Design review of a minibinder against a Staphylococcus DUF2829 domain-containing protein

The target is a DUF2829 domain-containing protein from Staphylococcus, with the sequence: MNIQDATKLATKHLVTMTRSEWDTSHKTEILPTNDEFLQCIVVGKNGNSITKYWEPSANDLLADDWIVKGQE

The starting binder has the sequence: SNKAVAILLTLIVSIRLILAKYAKKPKLSRKEQKKVIDEMIEVKVKEYNKAEGDLETQRAVNRIFFDSVEMFKKANQ

Here is the predicted structure of the unmutated complex.
């Protein structure tokens, strides 16, 4: 699904979203929020590393391979 | 399960300890509020990862985290 639909479902269900192309060994997940301090939080294995806040690429924004956790 | 209860209890206690550390100053600056929230995110991510494979516990971690951030922000208005 596109990022707009993924974000709507993730916020509705209080779950994360990820791209199917992302490396599962790192298990990167995005917790989207409408909070100015939280923004979009990186969770999963890589969420403890360099950045807590998601910095999307243009490809991430345009991607159509978004999946929502628990909607598989 | 005992694992799920331990995760959620650890999250709640850890957040309370963070908030208690900063409770002496009723009006935190924006920078100070960001620091408190960053500490809460670290705990949230740690407990979230412990719940891997347990969607309902992961959802509960997210709910507790969001509620705690909202309570913290309201207390600093």
């Amino acid at each position: 699904m596109n990022i707009q639909d993924a974000t709507k479902l993730a916020t509705k269900h209080l779950v994360t979203m990820t791209r199917s192309e992302w490396d599962t060994s790192h298990k990167t997940e995005i917790l989207p929020t409408n909070d100015e301090f939280l923004q979009c939080i990186v969770v999963g294995k890589n969420g403890n590393s360099i950045t807590k806040y998601w910095e999307p690429s243009a490809n991430d924004l345009l991607a159509d391979d978004w999946i929502v956790k628990g909607q598989e | 399960s005992n694992k799920a209860v331990a995760i959620l209890l650890t999250l709640i206690v850890s957040i309370r300890l963070i908030l208690a550390k900063y409770a002496k100053k009723p009006k935190l600056s924006r920078k100070e509020q960001k620091k408190v929230i960053d500490e809460m995110i670290e705990v949230k991510v740690k407990e979230y990862n412990k719940a891997e494979g347990d969607l309902e516990t992961q959802r509960a971690v997210n709910r507790i985290f969001f509620d705690s951030v909202e309570m913290f922000k309201k207390a600093n208005q």

All structures and binding outcomes described here are computed, not measured.

The first mutant changes arginine 30 to tyrosine, in the second helix of the starting binder. With this edit, the binder is expected to bind about as tightly as before. Both side chains rest against the target's Phe37, so the aromatic ring appears to add little to what the long stem of arginine supplies. The starting design remains the template, the best design so far and the one on which the next mutant is built.

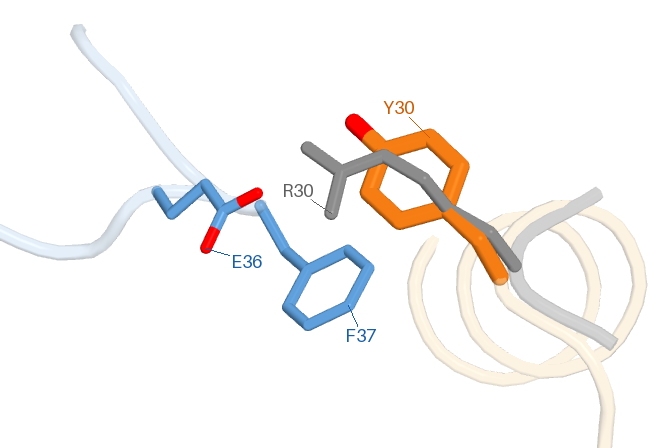
Arginine 30 to tyrosine beside target Glu36 and Phe37, with the old side chain in gray, the new one in orange and target residues in blue. Here and below, any dashes link polar atoms that lie close in one sampled model; the description keeps to bonds found in a majority of the models.

The next mutant has an edit in each of the three helices: lysine 21 to arginine, isoleucine 41 to alanine and phenylalanine 66 to leucine. According to the model, the combination likely diminishes binding. In the template, Lys21 has no steady partner, Ile41 lies against target Leu38, Ile41, Lys52 and Tyr53, and Phe66 covers target Leu14, Leu31, Thr33 and Leu38. The mutant cannot be placed reliably on the target. Shrinking two hydrophobic side chains at once may remove too much surface, but no single edit can be blamed. The template is unchanged.

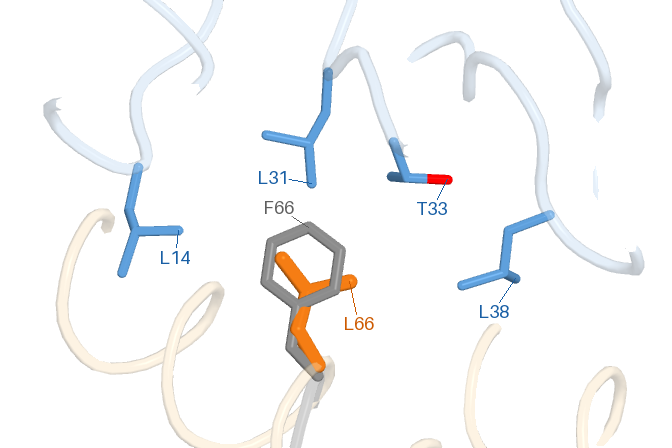
Phenylalanine 66 to leucine, with target Leu14, Leu31, Thr33 and Leu38.

Phenylalanine 66 to leucine, in the third helix, is then tried alone. With it in place, the binder is predicted to outperform the template by a wide margin. Leu66 only grazes target Leu14, Thr33 and Leu38, and binder Ile41 loses its contact with target Ile41, so the contacts do not explain the gain. Possibly the rigid ring crowds this patch, while leucine keeps it hydrophobic with less bulk. This mutant becomes the template.

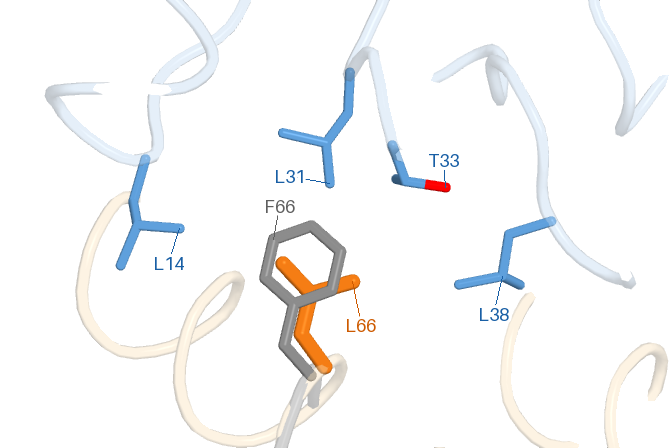
Phenylalanine 66 to leucine among target Leu14, Leu31, Thr33 and Leu38.

In the second helix, the next edit is isoleucine 41 to phenylalanine. Owing to it, the modelled complex weakens greatly. Binder Ile41 sits against target Leu38, Lys52 and Tyr53, whereas the mutant has no dependable bound arrangement from which to read contacts. The larger ring may not fit among the side chains that surround it here. The template keeps isoleucine.

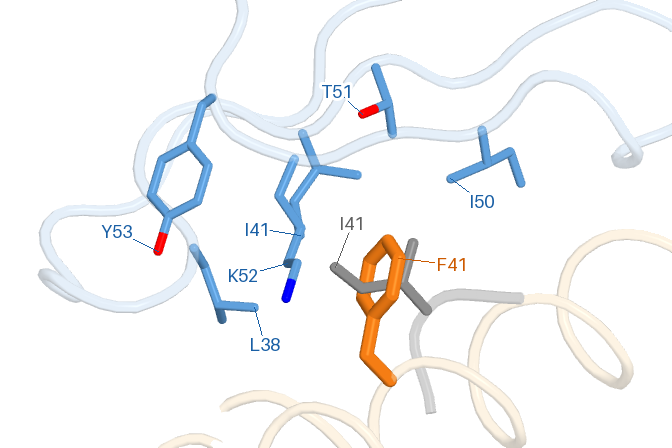
Isoleucine 41 to phenylalanine, with target Leu38, Ile41, Ile50, Thr51, Lys52 and Tyr53.

One helical turn earlier, aspartate 38 to glutamate leaves the binder's predicted hold looser than the template's. Both acids lie against target Lys52 and Tyr53 and hydrogen-bond to that tyrosine, so the contacts offer no explanation. A longer, more flexible side chain may pay more to make the same interactions. The edit is dropped.

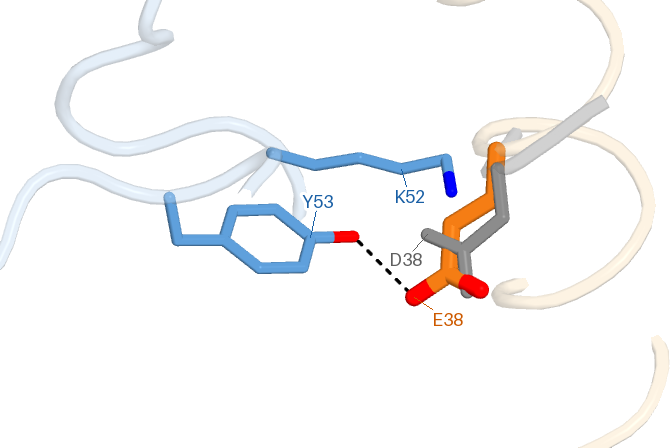
Aspartate 38 to glutamate beside target Lys52 and Tyr53.

For arginine 30 to glutamine, asparagine 49 to threonine and arginine 63 to valine together, the predicted outcome is a loss of affinity. Binder Gln30 still meets target Phe37 but lacks the salt bridge that Arg30 makes to target Glu36 in this template. Late in the second helix, Thr49 touches target Asn46 where Asn49 touched target Gly44, and in the third, Val63 keeps the contact with target Leu14. A salt bridge from binder Glu52 to target Lys69 also disappears. The lost charge pairs are a plausible cause, though the edits cannot be separated. None is kept.

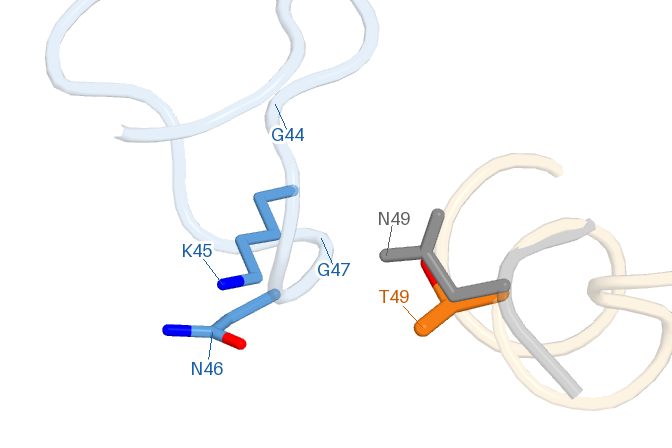
Asparagine 49 to threonine, with target Gly44, Lys45, Asn46 and Gly47.

Another mutant combines isoleucine 41 to alanine, lysine 44 to tyrosine and asparagine 49 to lysine, all in the second helix. With these edits, the binder is expected to bind about as tightly as the template. Binder Ala41 keeps the contact with target Lys52 but gives up Leu38 and Tyr53. Binder Tyr44 reaches target Leu31 as well as Val43, which the lysine already touched, and Lys49 trades the asparagine's contact with target Gly44 for a light brush along Gly44 to Asn46. The added ring may make up for the surface lost at position 41. The template stays.

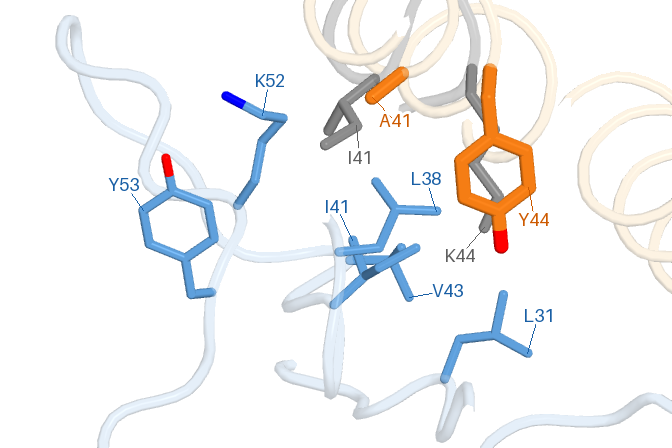
Isoleucine 41 to alanine and lysine 44 to tyrosine, with target Leu31, Leu38, Ile41, Val43, Lys52 and Tyr53.

From what the model says, glutamine 33 to methionine likely enhances binding. Old and new side chains both reach from the second helix to target Phe37, and binder Val45 gains a contact with target Gly47. Methionine is similar in length to glutamine but nonpolar, which probably makes it a better neighbor for an aromatic ring. Met33 joins Leu66 in the template.

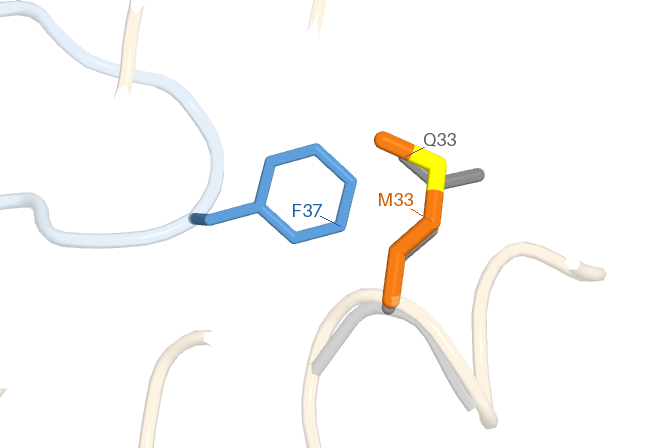
Glutamine 33 to methionine beside target Phe37.

With lysine 34 to arginine, isoleucine 41 to glutamate and phenylalanine 65 to glutamine in place, the binder is predicted to fall far short of the template. Before the edits, binder Lys34 touches target Phe37 and hydrogen-bonds to target Tyr53, while binder Ile41 and Phe65 converge on target Leu38 from the second and third helices. Afterward, no trustworthy complex emerges. Burying a charge and an amide against a hydrophobic surface is likely costly, although each edit's share is unknown. All three are discarded.

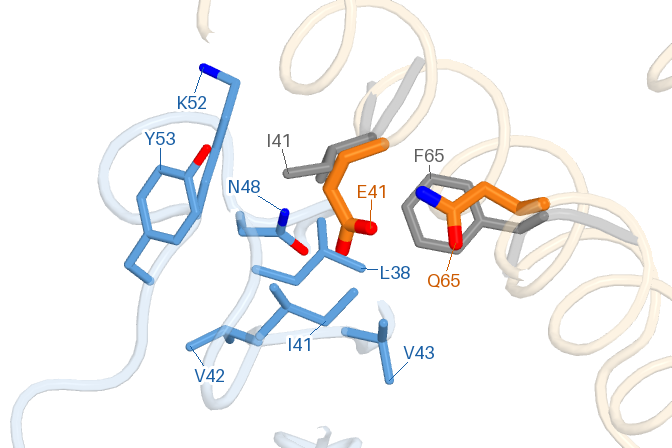
Isoleucine 41 to glutamate and phenylalanine 65 to glutamine, laid onto the template's pose near target Leu38, Ile41, Val43, Lys52 and Tyr53.

Isoleucine 41 to phenylalanine is next made on the template carrying Met33. As a result, the computed complex weakens sharply. The ring leaves the isoleucine's partners Leu38 and Tyr53, keeps target Lys52, and meets target Ile41, Ile50 and Thr51. Binder Asp38 exchanges its hydrogen bond to target Tyr53 for a salt bridge to target Lys52. Binder Val45, a turn from the ring, also comes against target Ile50, which suggests that the two side chains may compete for room. The edit is not kept.

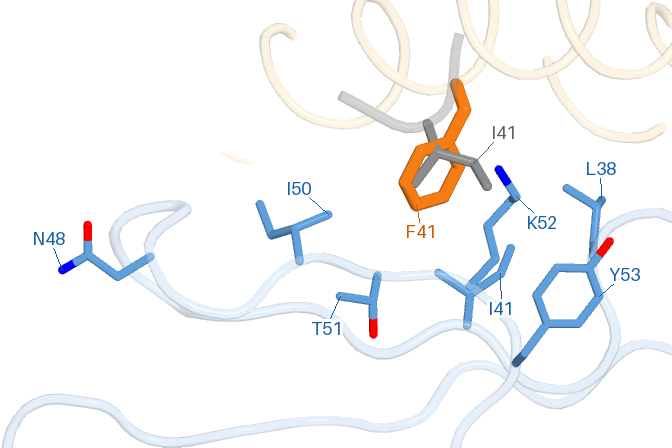
Isoleucine 41 to phenylalanine, with target Leu38, Ile41, Asn48 and Ile50 through Tyr53.

Together, lysine 44 to tyrosine, valine 45 to alanine and asparagine 49 to glutamine leave the predicted hold tighter than the template's. Binder Tyr44 again adds target Leu31 to the contact with Val43, while Ala45 gives up the valine's contacts with target Val43 and Gly47. Binder Gln49 hydrogen-bonds to the target backbone at Lys45, where asparagine used Gly44, and binder Ile41 regains target Ile41. A broad ring beside a small residue may let the second helix settle better on the target's strands, but the credit belongs to the set. All three edits enter the template.

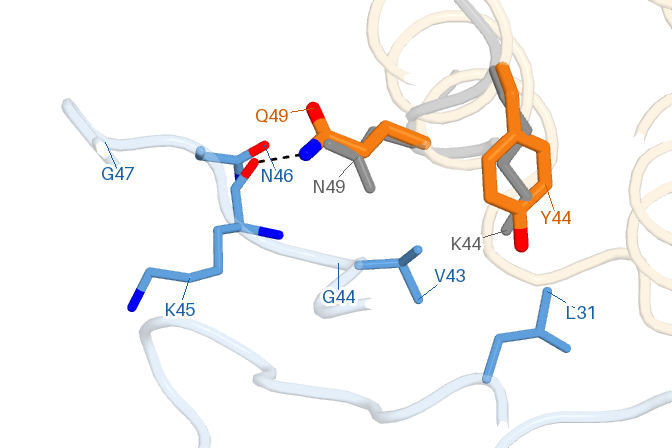
Asparagine 49 to glutamine and lysine 44 to tyrosine, with target Leu31 and Val43 through Gly47.

For aspartate 38 to tyrosine, glutamine 49 to aspartate and arginine 63 to aspartate, the prediction is essentially no change in affinity. Binder Tyr38 lies along target Lys52 and Tyr53, replacing the hydrogen bond to Tyr53 with one to the Lys52 backbone. Binder Asp49 shifts the backbone hydrogen bond from target Lys45 to Gly44, and Asp63 touches target Leu14 as the arginine did. These positions may be tolerant, or gains and losses may cancel. The template stands.

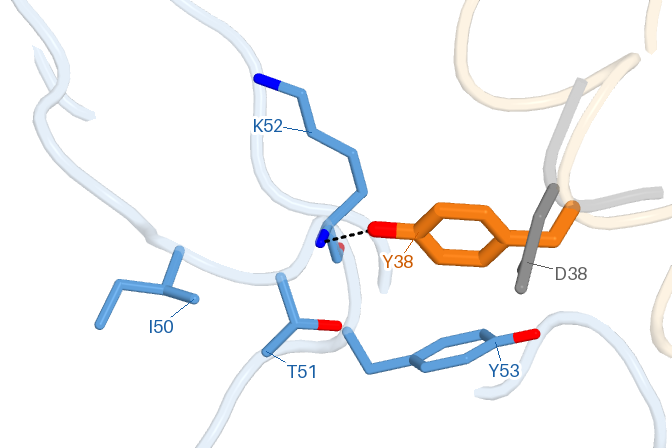
Aspartate 38 to tyrosine, with target Ile50, Thr51, Lys52 and Tyr53.

With glutamate 42 to lysine, a charge reversal in the second helix, the binder is expected to bind less tightly. Binder Glu42 only skims target Lys52, and Lys42 finds no steady partner. Binder Asp38 and Ile41 also both lose touch with target Tyr53. Even a glancing acid may help near the target's Lys52, where another positive charge would be repelled. The template retains Glu42.

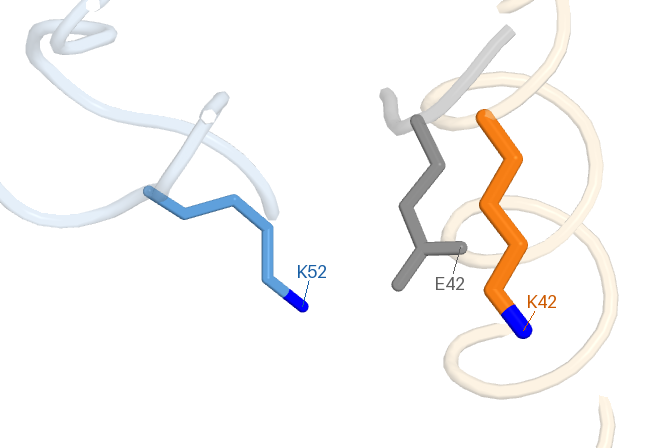
Glutamate 42 to lysine near target Lys52.

By the model's account, valine 61 to isoleucine likely has no appreciable effect on binding. Neither side chain at this third-helix position makes lasting contact with the target, so the extra carbon presumably has nothing to engage. Binder Ile41 loses its contact with target Ile41 at no evident cost. Val61 stays.

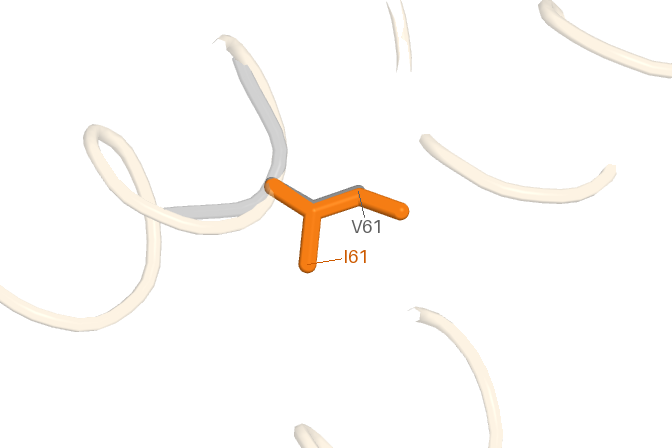
Valine 61 to isoleucine, with no target residue close enough to be drawn.

With phenylalanine 65 to methionine, leucine 66 to phenylalanine and lysine 73 to valine in the third helix, the binder is predicted to underperform the template. Binder Met65 scarcely reaches target Leu38, on which Phe65 rested. Binder Val73 keeps the contact with target Phe37 but forfeits the salt bridge to target Asp35. The restored Phe66 presses more fully on target Leu14, Leu31, Thr33 and Leu38, yet the earlier single edit strongly favored leucine there. Any of the three could contribute, and none is carried forward.

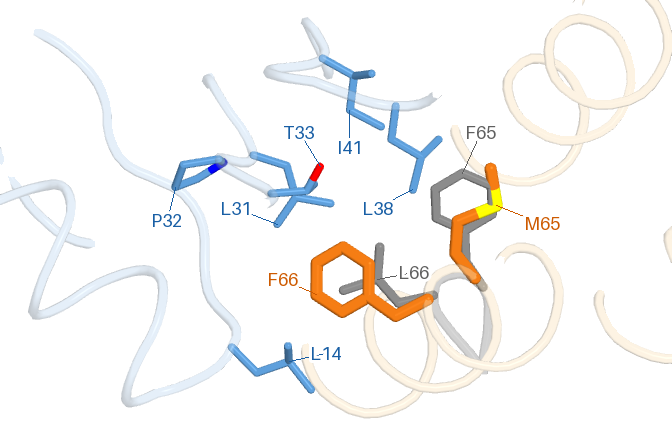
Leucine 66 to phenylalanine and phenylalanine 65 to methionine, with target Leu14, Leu31, Pro32, Thr33, Leu38 and Ile41.

The next mutant carries aspartate 38 to glutamate, tyrosine 48 to histidine and asparagine 62 to leucine. Owing to these edits, the modelled complex weakens. In the second helix, His48 keeps the tyrosine's hydrogen bond to target Glu29 and its contact with target Val43, but loses the bond to target Thr16. In the third, Leu62 touches target Leu14 and Leu31 but cannot reproduce the asparagine's hydrogen bond to the Leu14 backbone. Binder Gln58 also loses its bond to target Lys69. These polar losses may matter, but Glu38, which still bonds to target Tyr53, was already unfavorable alone. The template is unchanged.

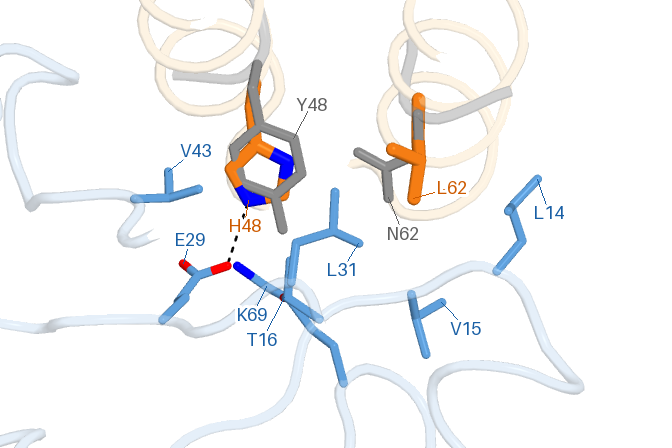
Tyrosine 48 to histidine and asparagine 62 to leucine, with target Leu14, Thr16, Glu29, Leu31, Val43 and Lys69.

Isoleucine 41 to phenylalanine is now made on the template carrying Tyr44, Ala45 and Gln49. It leaves the binder's predicted hold tighter than the template's. As before, the ring leaves target Leu38 and Tyr53 to lie on target Ile41, Ile50, Thr51 and Lys52, and binder Asp38 swaps its hydrogen bond for a salt bridge to Lys52. Binder Tyr44 moves from target Leu31 and Val43 to target Ile41. The ring has the same partners as when it fared far worse, so the difference probably lies in its neighbors. Ala45 may leave room that valine denied, though no mutant separates this from the edits at 44 and 49. Phe41 is kept.

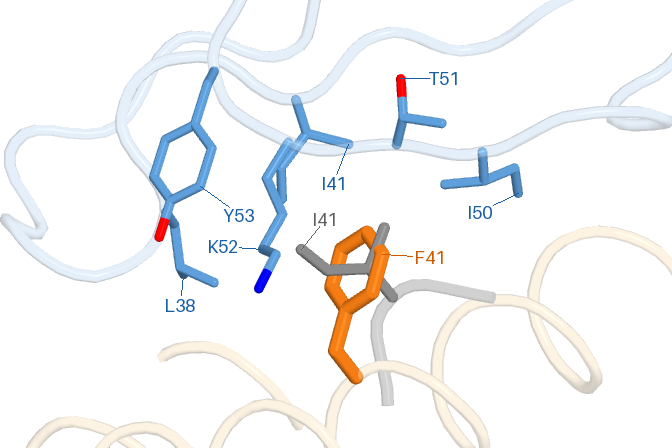
Isoleucine 41 to phenylalanine among target Leu38, Ile41, Ile50, Thr51, Lys52 and Tyr53.

This mutant is the best design overall, differing from the start by Met33, Phe41, Tyr44, Ala45, Gln49 and Leu66. It is predicted to bind far better than the starting binder, and its interface is modelled with confidence.

Its sequence is: SNKAVAILLTLIVSIRLILAKYAKKPKLSRKEMKKVIDEMFEVYAKEYQKAEGDLETQRAVNRIFLDSVEMFKKANQ

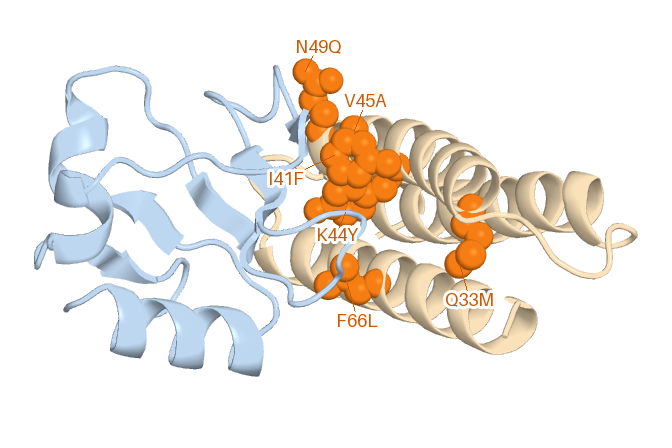
The whole final complex, with the target in pale blue, the binder in pale orange and the side chains that differ from the start as orange spheres.

Against this target, the predictions favor well-fitted hydrophobic side chains on the binder's second and third helices. Binder Arg30, Met33, Lys34, Ile37 and Lys73 surround target Phe37, with methionine preferred to glutamine at 33. Binder Phe65 rests on target Leu38, and next to it leucine is much preferred to phenylalanine at 66. At binder position 41, phenylalanine suits the target strand from Ile50 to Lys52, but among the templates tried, only in the company of Tyr44, Ala45 and Gln49. Those four are best carried as a unit.

Around this core, the favored design pairs binder Arg30 with target Glu36, binder Asp38 with target Lys52, and binder Lys73 with target Asp35. Binder Tyr48 lies on target Val43 and Ile50, while binder Gln58, Arg59 and Asn62 hydrogen-bond to target Lys69 and the backbones of His13 and Leu14, respectively. Most of these positions were never edited alone, so their individual worth is uncertain. Single edits argue against glutamate at binder position 38, lysine at 42 and phenylalanine at 66. Combined edits argue, less directly, against polar residues at 41 and 65 and against giving up the surrounding salt bridges and hydrogen bonds.